# Shaping a nanobody against A3DCH1

The target is the protein with UniProt accession A3DCH1: NDLLYERTFDEGLCFPWHTCEDSGGKCDFAVVDVPGEPGNKAFRLTVIDKGQNKWSVQMRHRGITLEQGHTYTVRFTIWSDKSCRVYAKIGQMGEPYTEYWNNNWNPFNLTPGQKLTVEQNFTMNYPTDDTCEFTFHLGGELAAGTPYYVYLDDVSLYDP

The starting nanobody, numbered sequentially rather than by an antibody scheme, is: QLQLVESGGGLVQPGGSLRLSCEASGFTFSSYAMNWYRQAPGKQRELVAFISSGGSTNYADSVKGRFTISRDNAKNTVYLQMNSLRPEDTAIYYCAKDRGTPWGSEDYWGKGTPVTVSS

Here is the predicted structure of the unmutated complex.
Amino acid sequence: NDLLYERTFDEGLCFPWHTCEDSGGKCDFAVVDVPGEPGNKAFRLTVIDKGQNKWSVQMRHRGITLEQGHTYTVRFTIWSDKSCRVYAKIGQMGEPYTEYWNNNWNPFNLTPGQKLTVEQNFTMNYPTDDTCEFTFHLGGELAAGTPYYVYLDDVSLYDP
Amino acid sequence: QLQLVESGGGLVQPGGSLRLSCEASGFTFSSYAMNWYRQAPGKQRELVAFISSGGSTNYADSVKGRFTISRDNAKNTVYLQMNSLRPEDTAIYYCAKDRGTPWGSEDYWGKGTPVTVSS
């Protein structure tokens, strides 16, 4: 059972994935064909201005409930046309902003020309929380020289 | 002080139209994405429509083709044009400034404007 409504983008749809701009960050999005992969589409974020903070540019999926005691599998493929970092997390979209998964607080490094596929498990040890989001931060010190693209595809939050 | 004020809700027959407005103050409106959410009785609040600072939009499948989000940065206002309304669109509609992060500003919500679709 997957908690994400939109996972592959292959039908040209991306809702509820959307962007966030804060503290001078600026970005936009589109669903695009993946070069060299007929029939495959991805969510493309355009990073236009990195802003002041890591969270100043985001792409995210809200409407997630994490149930206490459940072990989830997080999976996604992400890449960029420039060398940059991305901080991925699953956590509360409001105060106190508890992060339930965040790759042990480590950003992922993206290398141009290389897709990164991430697959990890985590167990929800906190009380059940219906205020969660899956988000990727790409602003501030994480960013490369703007403008550039970051692509997300085959994203999943699976509850076996 | 940050404020979001929704208006334009009301009672309407199925198939009718309403135009919701949300006037914003207390922040640089043109720099932020804006959202419309709705909450029906006994249900969780759900995202209905999104508009980026640059004007790109996204819609829930249940409203796609019927609802249109737009913004007027000169008036600090975001709109939701709702056409072909159905009884299942009955809800309180909330305008929201999109928030950055647990490390920054929290989401700001208006008080909401009720929409009732019934014959």
């Amino acid at each position: 059972n997957d908690l994400l409504y939109e996972r592959t983008f292959d039908e040209g749809l991306c809702f509820p994935w959307h962007t966030c701009e804060d503290s001078g960050g600026k970005c936009d999005f589109a669903v695009v064909d993946v070069p060299g992969e007929p029939g495959n589409k991805a969510f493309r974020l355009t990073v236009i201005d990195k802003g002041q903070n890591k969270w100043s540019v985001q792409m995210r999926h809200r409407g997630i409930t994490l149930e206490q005691g459940h072990t989830y599998t997080v999976r996604f493929t992400i890449w960029s046309d420039k060398s940059c970092r991305v901080y991925a997390k699953i956590g509360q979209m409001g105060e106190p902003y508890t992060e339930y998964w965040n790759n042990n607080w480590n950003p992922f490094n993206l290398t141009p020309g290389q897709k990164l596929t991430v697959e990890q498990n985590f167990t929800m040890n906190y009380p059940t929380d219906d205020t969660c989001e899956f988000t990727f931060h790409l602003g501030g010190e994480l960013a490369a020289g703007t403008p550039y693209y970051v692509y997300l595809d085959d994203v999943s939050l699976y509850d076996p | 002080q940050l404020q979001l004020v929704e208006s334009g809700g009301g009672l309407v027959q199925p198939g009718g139209s309403l135009r919701l407005s949300c006037e914003a103050s207390g922040f640089t409106f043109s720099s932020y994405a804006m959202n419309w959410y709705r909450q029906a009785p006994g249900k969780q609040r759900e995202l209905v429509a999104f508009i980026s600072s640059g004007g790109s939009t996204n819609y829930a499948d249940s409203v796609k083709g019927r609802f249109t989000i737009s913004r007027d940065n000169a008036k600090n206002t975001v709109y939701l044009q709702m056409n072909s309304l159905r009884p299942e669109d009955t809800a309180i509609y909330y305008c929201a400034k999109d928030r950055g992060t647990p490390w920054g500003s929290e989401d700001y919500w208006g008080k909401g404007t009720p929409v009732t679709v019934s014959s």

Every structure and every reported effect comes from computational prediction rather than measurement.

## CDR1 and CDR3

The first mutant combines N35->G in the binder's CDR1 with T101->Y + W103->H in CDR3. The starting design has no reliable placement on the target, so the old residues have no assignable contacts. Following these swaps, the predicted complex is just as unstable. Rearranging the aromatic side chains of CDR3 does not settle the binder, and the start remains the current lead.

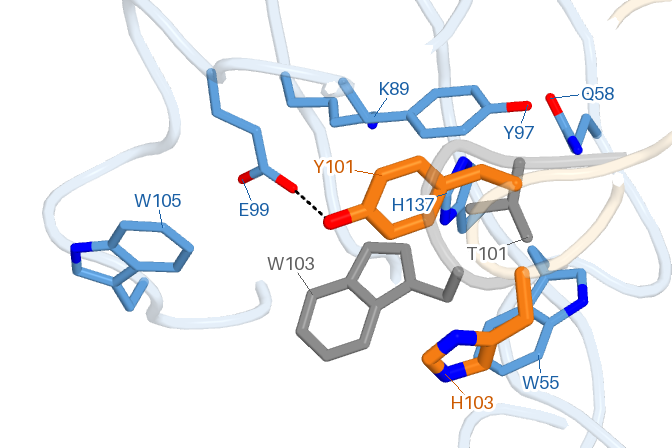
T101->Y + W103->H near target W55, Y97 and H137, with old side chains in gray, new ones in orange and target residues in blue. Throughout, dashed lines are the polar contacts of just the one model drawn; the text goes by what most predictions agree on, which may be fewer bonds.

The next mutant carries N35->A alone, trading an amide with no known partner for a methyl group. It seems that this swap is inconsequential for predicted binding. The binder's position remains uncertain.

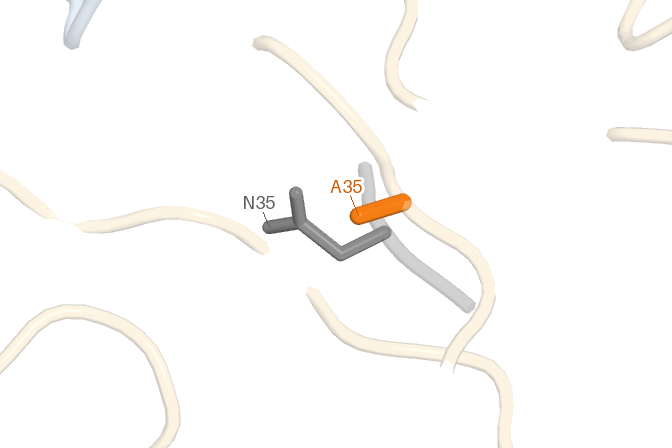
N35->A, with no target residue close enough to draw.

N35->G + K97->R removes the same amide and replaces a CDR3 lysine whose contacts are also unknown. In silico, this mutant's affinity is on par with that of the current lead. Arginine keeps the positive charge and offers more hydrogen-bond donors, but no dependable interface emerges.

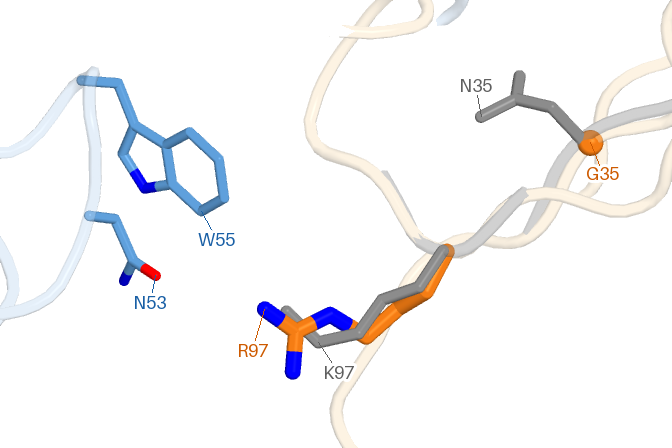
N35->G + K97->R with target N53 and W55, the old binder overlaid on the new pose.

N35->G + A96->T pairs the glycine with a swap at the base of CDR3, where alanine has no assigned partner. Predicted affinity turns out unchanged. With the larger, branched threonine, the binder still lacks a defined site.

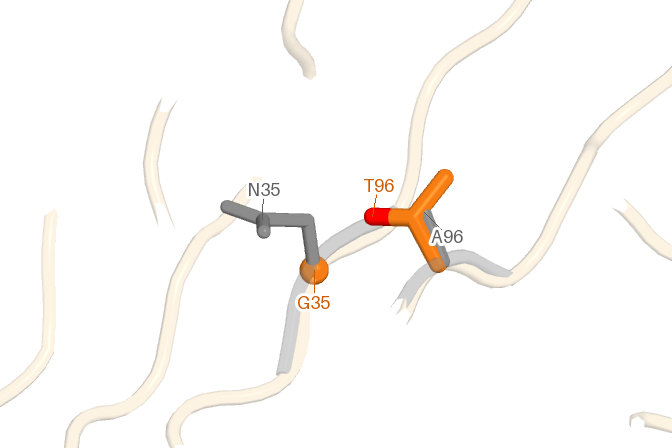
N35->G + A96->T, the old binder overlaid on the new pose, with no target residue close enough to draw.

## Framework position 61 and the loops

N35->G + D61->Y joins the glycine to the replacement of a framework aspartate, again with no known contacts. Following these swaps, the modelled complex is more stable, and this mutant becomes the current lead. Its placement is still too uncertain for contacts to explain the gain. Since G35 brings no gain in the earlier combinations, the tyrosine is a plausible contributor, but it is not isolated here.

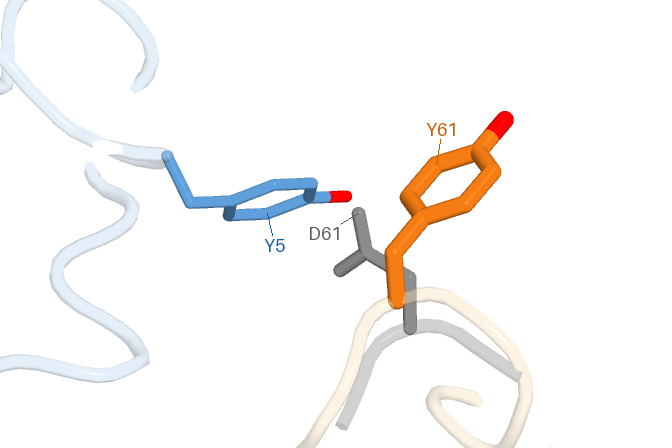
D61->Y beside target Y5.

Y61->D + E106->P restores the aspartate and replaces a CDR3 glutamate; neither old residue has a reliable partner. The pair, when placed in the current lead, seems unfavorable to predicted binding. Losing the ring or constraining the loop with proline could be responsible, and no trustworthy structure separates the two.

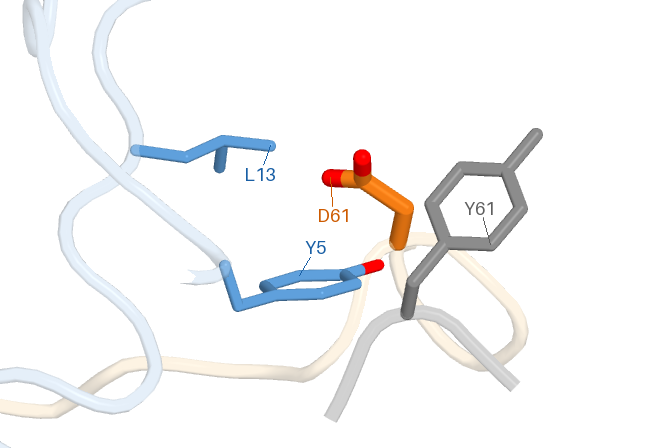
Y61->D beside target Y5 and L13.

Y61->D + T101->H couples that reversion to a swap of the CDR3 threonine, whose contacts remain unknown. In silico, affinity declines relative to the current lead. The histidine cannot be placed reliably, so its share of the loss is unclear.

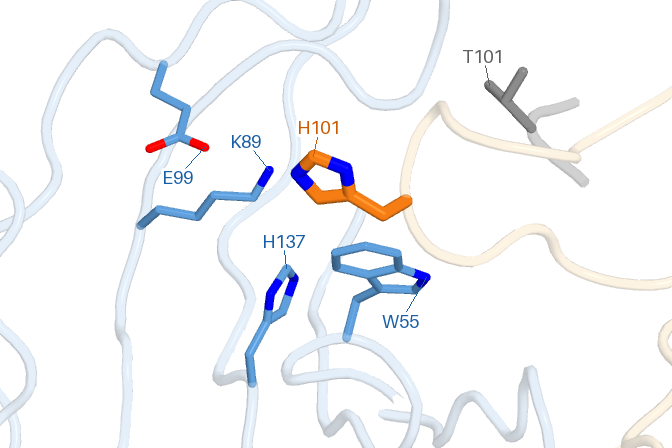
T101->H near target W55, K89, E99 and H137, the old binder overlaid on the new pose.

Y61->D + T101->W + W103->Y replaces three residues without established partners. Predicted affinity turns out lower, again with no clear binding geometry. The three declining mutants all lose Y61, which suggests that it helps in this background, although each also alters CDR3.

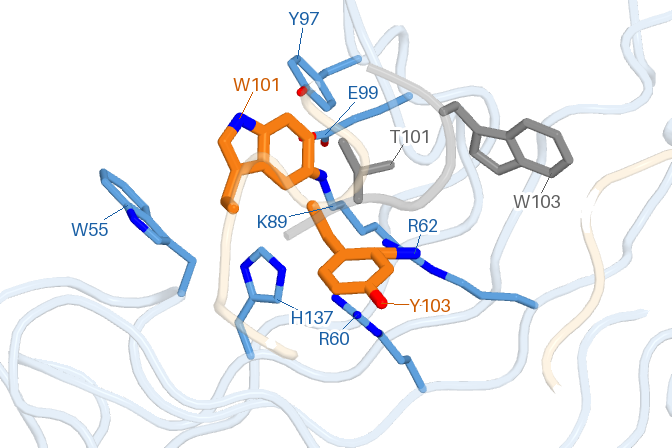
T101->W + W103->Y near target W55, R60, R62 and Y97, the old binder overlaid on the new pose.

## Small residues in the CDRs

A33->S + G100->S adds a hydroxyl to both CDR1 and CDR3, at positions with no defined contacts so far. Following these swaps, the predicted complex is far more stable, and both enter the current lead. The binder now adopts a definite position: its S33 hydrogen-bonds to target E21, while its S100 bonds to target D22 and S23, with a further backbone bond to D22. Small hydrogen-bond donors probably suit this acidic stretch, though neither serine can be credited alone.

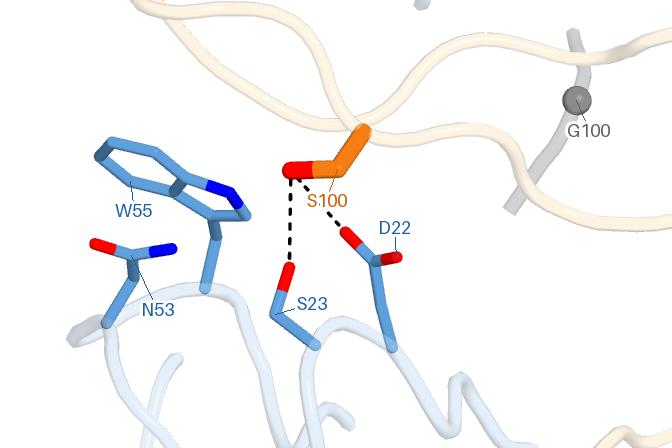
G100->S among target D22, S23, N53 and W55, the old binder overlaid on the new pose.

S31->D + G54->Y alters two peripheral residues: binder S31 grazes target E21 and G25, and G54 in CDR2 just reaches target D28. This pair appears strongly unfavorable to predicted binding. D31 forms a salt bridge with target K26, and Y54 rests against target C27, D28 and I48. Despite these and other gains, binder S53 loses its hydrogen bonds to target E21, and binder N58 loses its bond to the target F15 backbone. A new carboxylate near acidic E21 may disturb a network worth more than the salt bridge.

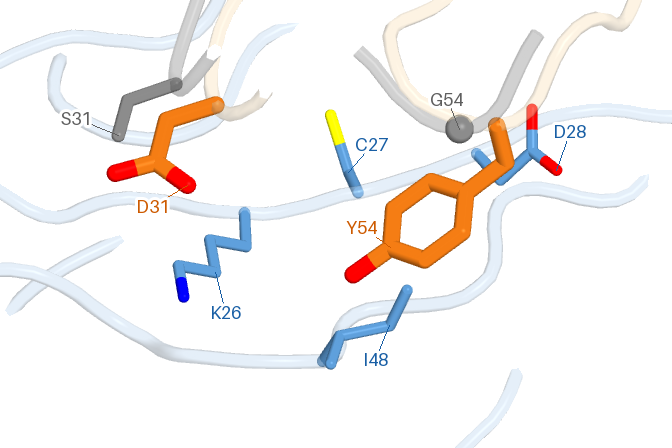
S31->D + G54->Y with target K26, C27, D28 and I48.

G54->Y alone replaces only the glycine that skims target D28. In silico, affinity is about level with the current lead, which is retained. The ring lies against target K26, C27, D28 and I48, and contacts appear elsewhere, but binder S100 loses its backbone bond to target D22. Gains and losses may cancel. The comparison implicates S31->D, alone or together with the tyrosine, in the preceding large drop.

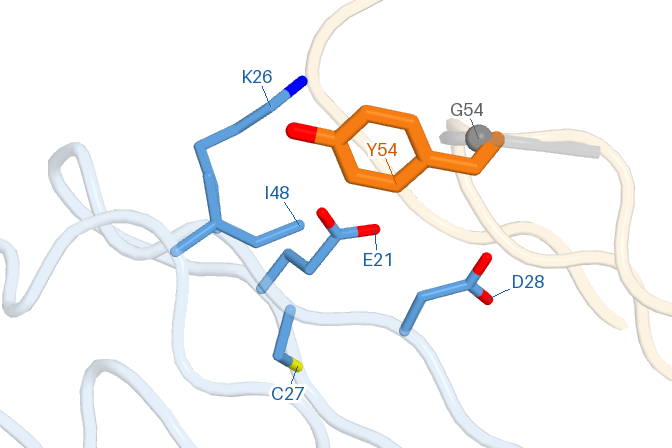
G54->Y with target E21, K26, C27, D28 and I48.

## The flanks of CDR3 and CDR2

E106->W replaces a CDR3 glutamate in only glancing contact with target M93 and Y97. Predicted affinity turns out much lower. The binder loses its defined position, leaving no new contacts to interpret. Tryptophan may be too bulky, or glutamate may support the loop's shape; the latter would also fit the decline of the earlier mutant containing P106.

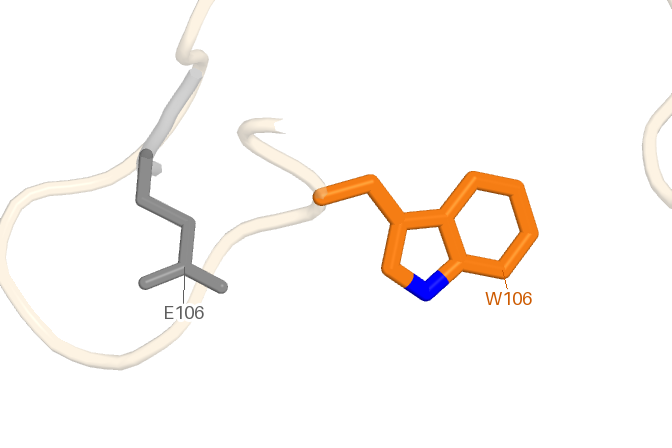
E106->W, the old binder overlaid on the new pose, with no target residue close enough to draw.

N58->T changes a CDR2 asparagine that lies against target C14, F15 and F29 and hydrogen-bonds to the backbone of F15 and W17. Following this swap, the modelled complex is more stable, and T58 joins the current lead. Threonine keeps the F15 backbone bond and the packing against both phenylalanines but gives up C14 and W17. Meanwhile, binder S100 gains a hydrogen bond to target W55. Threonine's methyl group probably suits the aromatic patch, while its hydroxyl preserves a polar anchor.

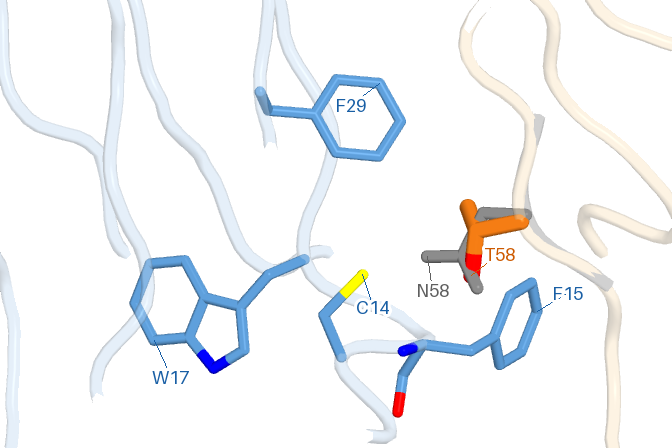
N58->T with target C14, F15, W17 and F29.

## Framework and CDR1 contacts

Y61->D, now made alone, removes a tyrosine that hydrogen-bonds to target E6 and leans on target L13. It seems that this swap is of little consequence for predicted binding, and the current lead keeps Y61. Aspartate instead touches and hydrogen-bonds to target Y5. Position 61 may matter less once the CDRs hold the binder in place, or the earlier losses may stem from the accompanying CDR3 swaps.

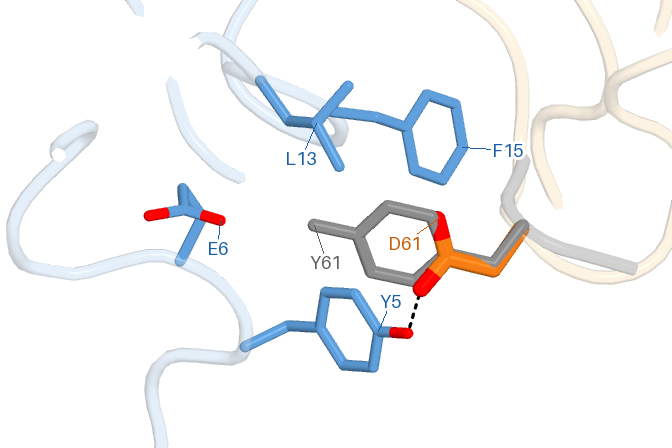
Y61->D with target Y5, E6, L13 and F15.

S33->N replaces the serine that hydrogen-bonds to target E21 through both side chain and backbone. In silico, affinity falls far below that of the current lead. No reliable placement survives. Asparagine can also donate hydrogen bonds, so its greater size or different geometry is the likely problem.

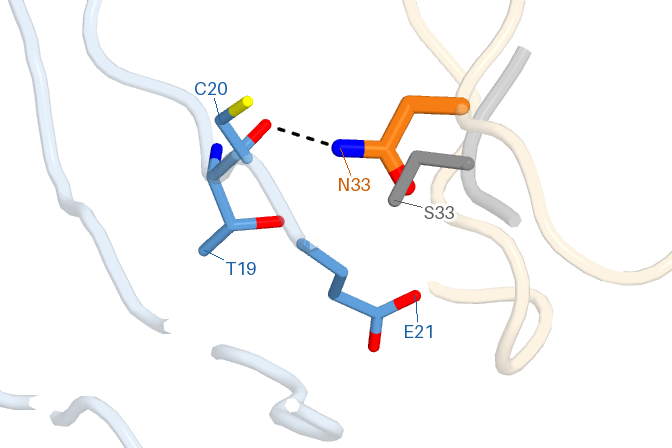
S33->N with target T19, C20 and E21.

## The whole interface

The best design, predicted to bind far better than the start, carries A33->S + N35->G + N58->T + D61->Y + G100->S: QLQLVESGGGLVQPGGSLRLSCEASGFTFSSYSMGWYRQAPGKQRELVAFISSGGSTTYAYSVKGRFTISRDNAKNTVYLQMNSLRPEDTAIYYCAKDRSTPWGSEDYWGKGTPVTVSS

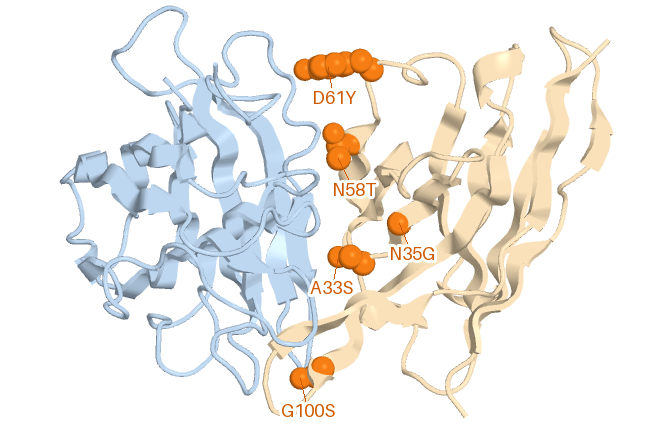
The final complex, with the target in pale blue, the binder in pale orange and side chains that differ from the start as orange spheres.

The predictions favor small hydroxyl side chains facing the target's E21, D22 and S23: serines at binder positions 33 and 100, supported by S53. The target's aromatic patch of F15, H18 and F29 is met by binder L47, F50 and T58, with threonine preferred to asparagine at 58. Although never varied, binder D98 and D107 form salt bridges with target R60 and R62, and binder S52 and S56 hydrogen-bond to target D28. Binder W103 adds packing against target Y97.

In the settled interface, binder position 54 tolerates glycine or tyrosine and position 61 tyrosine or aspartate, while G35 is carried along without a separate test. The predictions disfavor asparagine at 33, tryptophan at 106 and aspartate at 31, at least alongside Y54. Above all, they favor preserving the hydrogen bonds around target E21 over adding contacts at the rim.